User: The target is a HIT domain-containing protein from the Terrabacteria group.

Target sequence: MDCLFCKMIKGDVPCKKIYEDDLVIGILDLYPDSDGHTLIIPKEHYEDLTKIPNELLIHINDVVKEIMPTLMDKMKAKSFSTRVNYGESQAIKHYHMHLLPNYHMKPVTIKQDEAYDILKDVFKSN

Starting nanobody: EVQLVESGGGLVQAGGFLRLSCELRGSTLDGYVVAWFRQAPGKEREFVAGMKHLSYYAEFVKGRFTISRDNAKSTVYLQMSSLKPEDTAIYFCARPNGDYASVEFEAFDYWGRGTQVTVSS

The predicted pose of the binder on its target:
């Protein structure tokens, strides 16, 4: 499998993981659109929104509801956006949801490594 | 359709300066990373610098190159200084099609034709 996200999940390519459970990982985006920009990625490969089972979408939403308050607090965010792209705008053909604290409300001020230092141990119990 | 057009390459002496430009046609810069890669003869393409909201540089750059952008002109620049013969390569700009990119060239979908940079001793 040549999928970049599958390689990250297997450990073949490094990533800045801040969340993990049996079904998904949460990693920080290298080129964030907002401070703390996170990707929620299912461990199993589904190309896009039309392929992923609804039960997994429910689980992903549950993860977002669980982590959003703390992610917002740690990023000092007063707003929060999620984004799922489909088609030409979806860069990697492995379903992923973007989590975007303060998206379009505040300029980006910290790089991936700085966000990782803040978040790396925050969600470890899962 | 999205096209990336590089310019500004040429022959320069070691220690010299060049400014490369990458014009995006058919796209704005908003929401996308644009990156510079280079390829020397017999080598793989390698990441040089990338920019979205913040700038990112390969370790070998070590402050010698600066990436910048002009959103009104849909143009990304690579200011190259303290050039070394080892910097001799074809320089490409690239943009991903969508919502994710890395330092890996496989994460980029649109590529320019490249501009040759030759640094003589």
């Amino acid at each position: 499998m040549d999928c970049l996200f599958c390689k990250m999940i297997k450990g073949d390519v490094p990533c800045k993981k801040i969340y993990e459970d049996d079904l998904v990982i949460g990693i920080l985006d290298l080129y964030p659109d907002s401070d703390g920009h996170t990707l929620i990625i299912p461990k199993e490969h589904y190309e896009d929104l039309t392929k992923i089972p609804n039960e997994l979408l429910i689980h992903i939403n549950d993860v977002v509801k669980e982590i959003m308050p703390t992610l917002m607090d740690k990023m000092k965010a007063k707003s929060f956006s999620t984004r799922v792209n489909y088609g030409e705008s979806q860069a990697i053909k492995h379903y992923h949801m973007h989590l975007l604290p303060n998206y379009h409300m505040k300029p980006v001020t910290i790089k991936q490594d700085e966000a990782y230092d803040i978040l790396k141990d925050v969600f470890k119990s899962n | 359709e999205v096209q990336l057009v590089e310019s500004g390459g040429g022959l320069v002496q070691a220690g010299g300066f060049l400014r490369l430009s990458c014009e995006l046609r058919g796209s704005t810069l908003d929401g996308y990373v644009v990156a510079w890669f280079r390829q020397a003869p017999g080598k793989e393409r390698e990441f040089v610098a990338g920019m979205k909201h913040l700038s990112y540089y390969a370790e070998f750059v070590k402050g010698r190159f600066t990436i910048s952008r002009d959103n009104a002109k849909s143009t990304v620049y690579l200011q190259m200084s303290s050039l070394k013969p080892e910097d001799t390569a074809i320089y490409f700009c690239a943009r991903p099609n969508g919502d994710y990119a890395s330092v890996e060239f496989e994460a980029f979908d649109y590529w320019g034709r490249g501009t040759q940079v030759t640094v003589s001793s």

All structures and binding effects here are computed predictions, not measurements.

The first trial is G98A in the binder's CDR3, numbering each chain sequentially. G98 grazes target E88, S89, Q90 and A91. How does the variant rank against the start?

Model: Below it in predicted binding. A98 only brushes target S89, and although binder N97 gains contact with target A91, binder D99 loses its backbone hydrogen bond to S89. The added methyl may disturb the loop's fit.

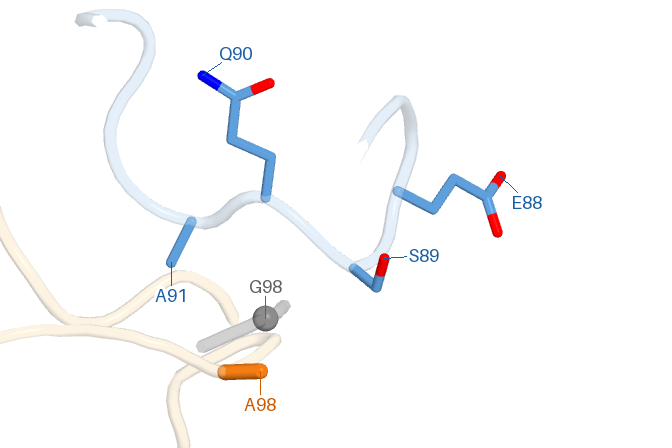
G98A, with the old residue gray, the new one orange, and target E88, S89, Q90 and A91 blue. The close-ups each come from a single predicted structure, whose polar contacts are dashed; a bond that most other predictions lack is treated as absent in the text.

User: D99 in CDR3 hydrogen-bonds to target N85, H96 and H98 and the backbones of S89 and A91. Does D99L gain or lose affinity?

Model: It loses predicted affinity. Leucine makes only glancing contacts, and binder A101 comes off target Y31. A hydrocarbon side chain cannot replace the aspartate's hydrogen bonds, which probably explains the loss.

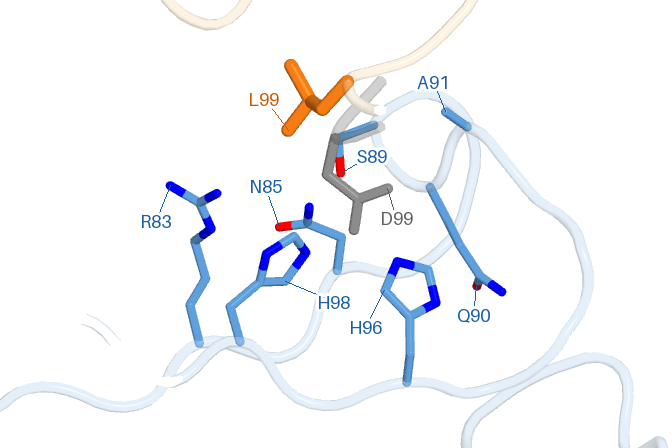
D99L with target N85, S89, H96 and H98.

User: Y110 in CDR3 has no consistent target contact. Gain, loss or no change from Y110V?

Model: Essentially no predicted change, so the starting design stays. Valine makes no lasting contact either. Binder N97 loses its hydrogen bond to the backbone of target E88, apparently at little cost.

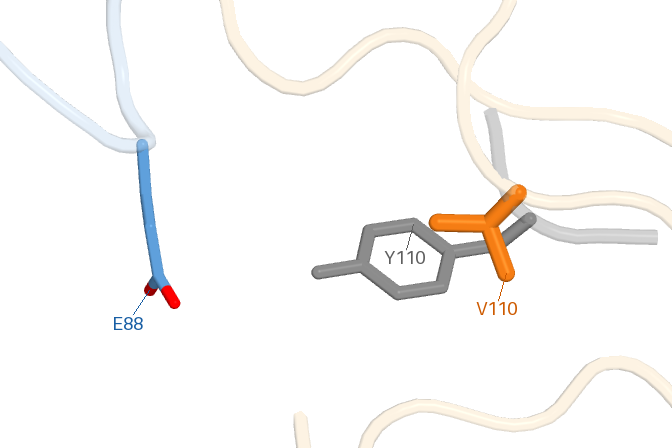
Y110V with target E88.

User: Y56 in CDR2 lies against target L30, Y31 and K111 and hydrogen-bonds to the L30 backbone. Where does Y56H rank?

Model: Above the start in predicted binding, making it the best design so far. Histidine keeps only the packing against L30. A smaller ring may fit more easily, but the contacts alone don't explain the gain.

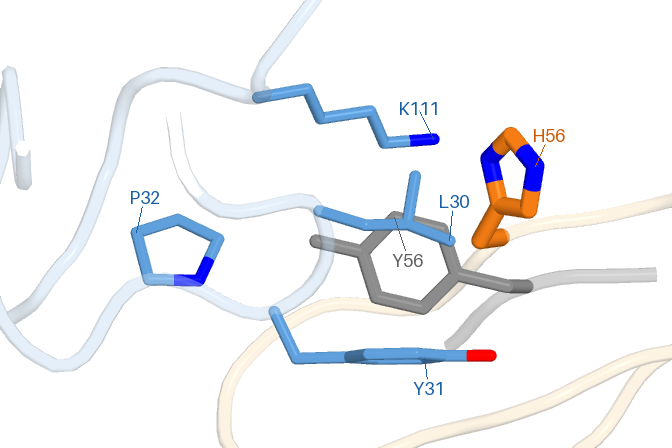
Y56H with target L30, Y31, P32 and K111.

User: S102 in CDR3 brushes target L4, L30 and Y31. Does adding S102G raise or lower affinity?

Model: It raises predicted affinity and is carried forward. The G102 backbone hydrogen-bonds to target Y31, while binder K52 loses its bond to that residue's backbone. Glycine's flexibility may let the loop settle against the tyrosine.

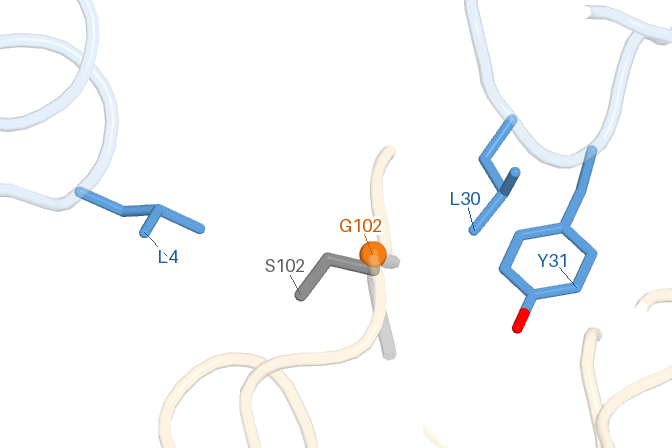
S102G with target L4, L30 and Y31.

User: D99G removes the side chain that bonds to target N85, H96 and H98. Gain, loss or no change?

Model: A large predicted loss. Glycine merely skims target S89 and A91, and binder S55 loses its backbone bond to target K111. Emptying this polar site probably removes an anchor.

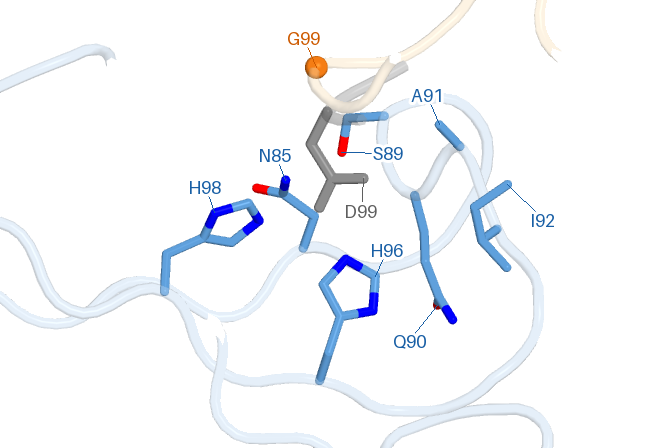
D99G with target N85, S89, A91, H96 and H98.

User: A107 in CDR3 makes faint contact with target L4. How does A107D compare with the best design so far?

Model: It ranks higher in predicted binding and is kept. Aspartate still only grazes L4. Binder K52 regains its bond to the target Y31 backbone and rests against target D33, while binder A101 loses its packing with Y31. The benefit may be indirect, since the local contact doesn't account for it.

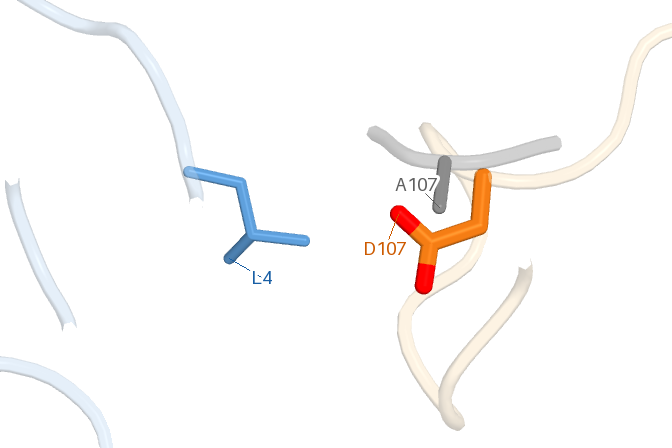
A107D with target L4.

User: S55 in CDR2 hydrogen-bonds to target K111 through both backbone and side chain. Does S55N gain or lose affinity?

Model: Neither; predicted affinity is about the same, and serine stays. Asparagine bonds to K111 through its side chain alone, which seems to suffice.

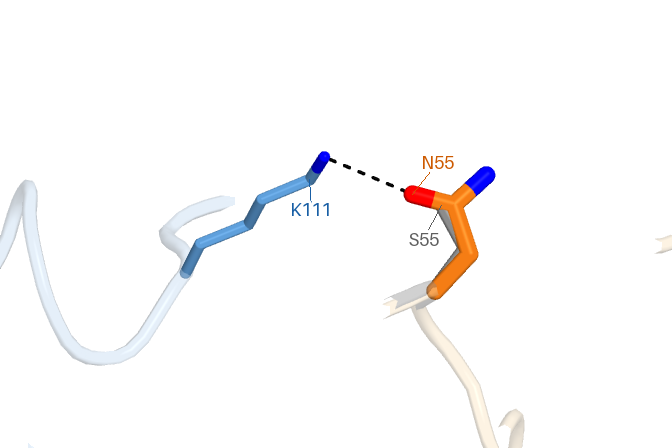
S55N with target K111.

User: H53 in CDR2 rests on target V108. Gain, loss or no change from H53Y?

Model: No appreciable change is predicted, so histidine remains. Tyrosine keeps the V108 contact and reaches target D33, while binder K52 stops packing there. These shifts may cancel.

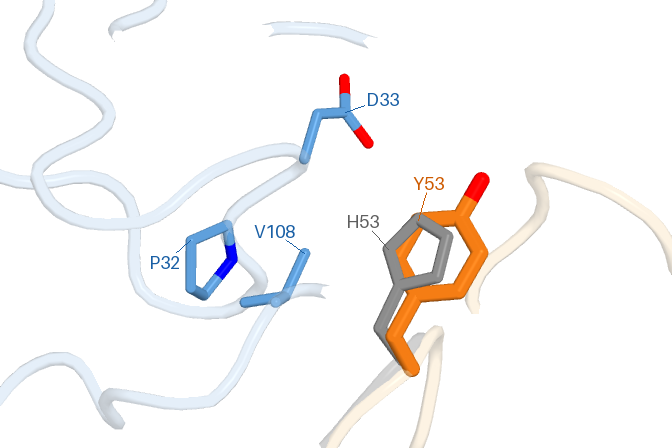
H53Y with target P32, D33 and V108.

User: Binder V33, in CDR1, sits against target Y31. How does V33L rank?

Model: About level with the best design so far in the predictions, and it isn't kept. Leucine meets the same tyrosine, though binder K52 loses its packing with target D33. Either aliphatic side chain seems adequate beside the ring.

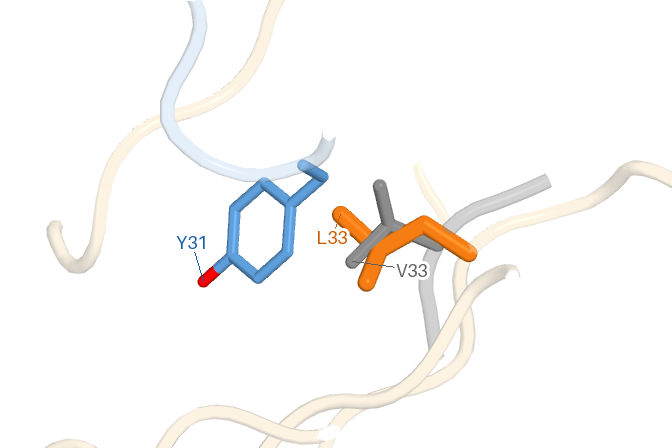
V33L with target Y31.

User: G98 now lightly touches target E88, S89 and A91. Does G98A gain or lose affinity in this background?

Model: It loses a great deal of predicted affinity. Alanine presses against S89 and A91, so closer contact need not help. Both trials of this mutation suggest that the loop needs glycine's small size or backbone freedom.

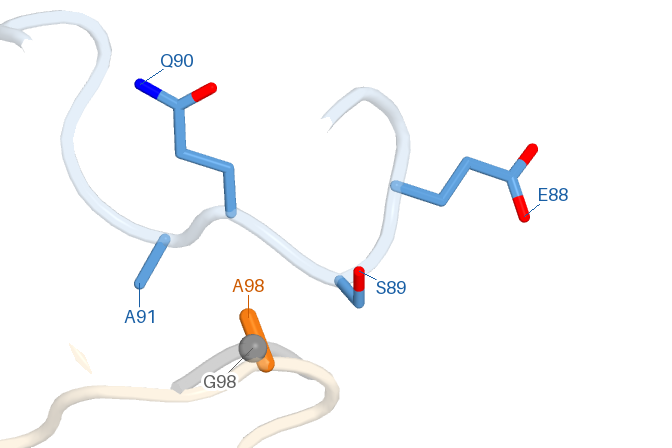
G98A with target E88, S89, Q90 and A91.

User: L54 in CDR2 lies along target V108, T109, I110 and K111. Gain, loss or no change from L54H?

Model: A predicted loss. Histidine adds a hydrogen bond to the V108 backbone but gives up I110, and binder K52 no longer packs against target D33. Leucine's nonpolar fit is probably worth more than the new bond.

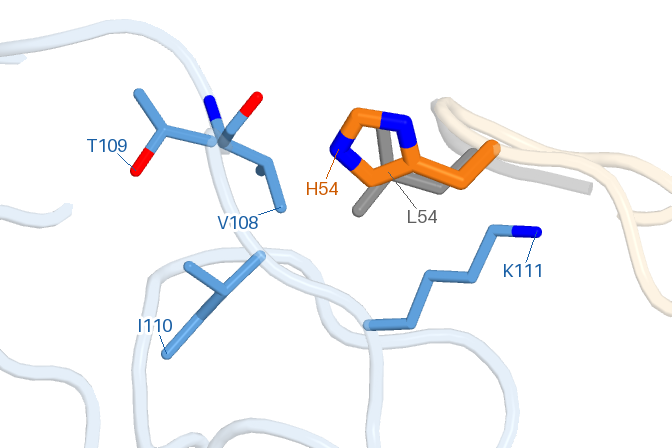
L54H with target V108, T109, I110 and K111.

User: D99Q puts a longer, neutral side chain where aspartate bonds to target N85, H96 and H98. Where does it rank?

Model: Far below the best design so far in predicted binding. Glutamine bonds to target R83, N85 and the S89 backbone but loses both histidines. New contacts from binder H53 to target D33 and binder Y100 to target D29 don't compensate. Length, charge or both may be responsible.

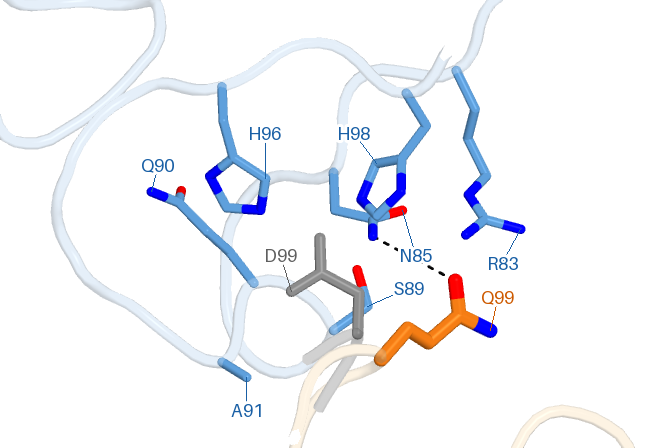
D99Q with target R83, N85, S89, H96 and H98.

User: D99N keeps aspartate's size at that same histidine site but drops the charge. Does affinity rise or fall?

Model: Predicted affinity falls sharply. The modeled placement is too uncertain to describe contacts. Since even this close analogue fares poorly, the carboxylate itself probably matters.

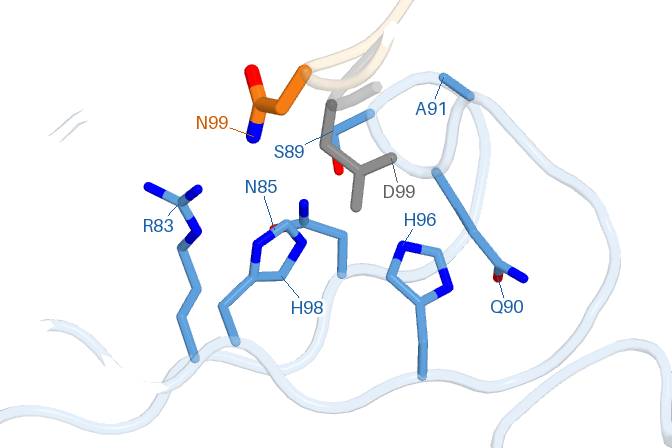
D99N with target N85, S89, H96 and H98.

User: Binder F108, in CDR3, makes no persistent target contact. Gain, loss or no change from F108Y?

Model: Little or no predicted change, so phenylalanine stays. Tyrosine hydrogen-bonds to target Y31, but binder G102 loses its own bond there, and binder K52 loses its packing with target D33. One bond to Y31 may simply replace another.

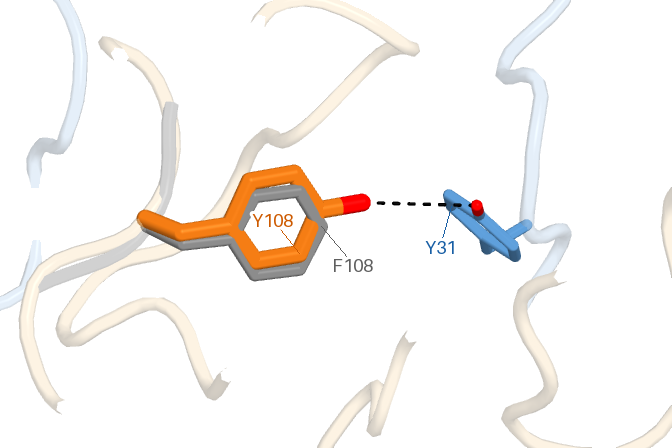
F108Y with target Y31.

User: G102S restores serine where the glycine backbone bonds to target Y31. How does it rank?

Model: Below the best design so far in predicted binding. Serine loses that bond and only skims target L4, L30 and Y31, though binder H53 gains a hydrogen bond to target D33. This supports the idea that glycine lets the backbone approach Y31.

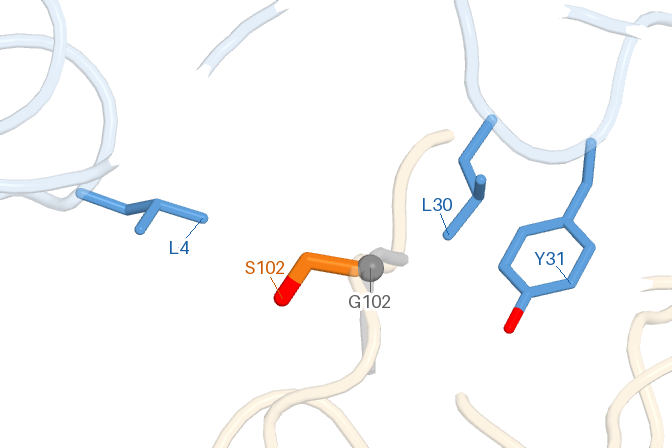
G102S with target L4, L30 and Y31.

User: L54E places a carboxylate where leucine contacts target V108 through K111. Does it gain or lose affinity?

Model: It loses heavily in predicted affinity. Glutamate retains only the K111 contact, without a salt bridge, and binder S55 loses its backbone bond to that lysine. As with histidine, a polar group seems a poor substitute for nonpolar packing here.

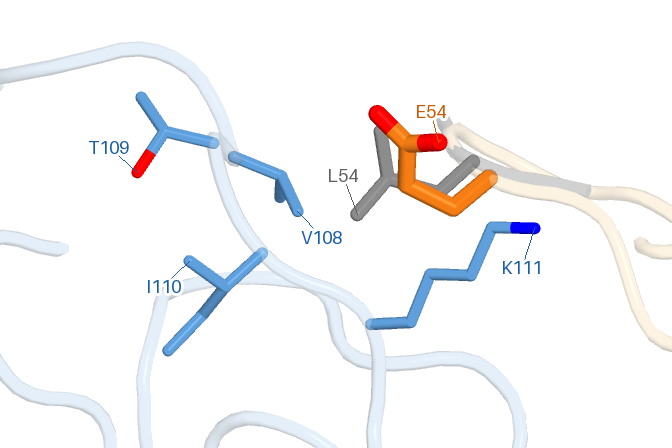
L54E with target V108, T109, I110 and K111.

User: Which design is best overall?

Model: Y56H+S102G+A107D, which ranks far above the start in predicted binding and has a confidently modeled interface.

Its sequence: EVQLVESGGGLVQAGGFLRLSCELRGSTLDGYVVAWFRQAPGKEREFVAGMKHLSHYAEFVKGRFTISRDNAKSTVYLQMSSLKPEDTAIYFCARPNGDYAGVEFEDFDYWGRGTQVTVSS

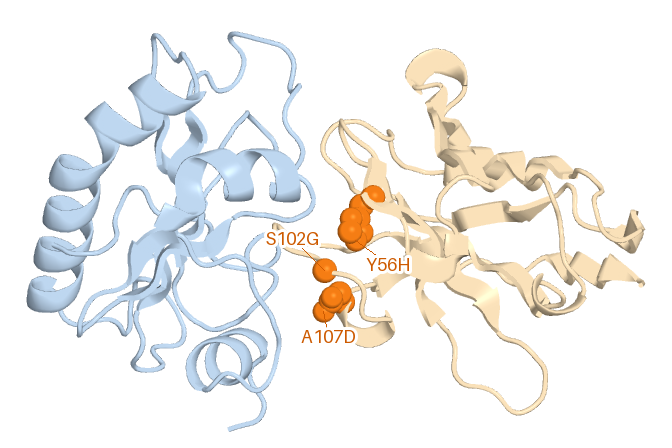
The final complex, with the target pale blue, the binder pale orange and Y56H+S102G+A107D as orange spheres.

User: What does this target want from a binder?

Model: In CDR3, the predictions favor aspartate at 99, bonding to target N85, H96 and H98, with glycine beside it at 98. Glycine is also favored at 102, where the backbone reaches target Y31. Binder Y100 sits among the hydrophobic target residues L4, F5, L39 and I92, though no trial tests it.

In CDR2, they favor leucine at 54 along target V108 through K111. Binder K52, also untested, forms a salt bridge with target D33. Histidine is preferred to tyrosine at 56, as is aspartate to alanine at CDR3 position 107, for reasons the contacts leave unclear. Binder positions 33, 53, 55, 108 and 110 each tolerate the one substitution tried.

The predictions argue against replacing D99, even with an amide, adding a side chain at 98 or 102, or making 54 polar or charged. An extra hydrogen bond or closer contact does not by itself improve predicted binding.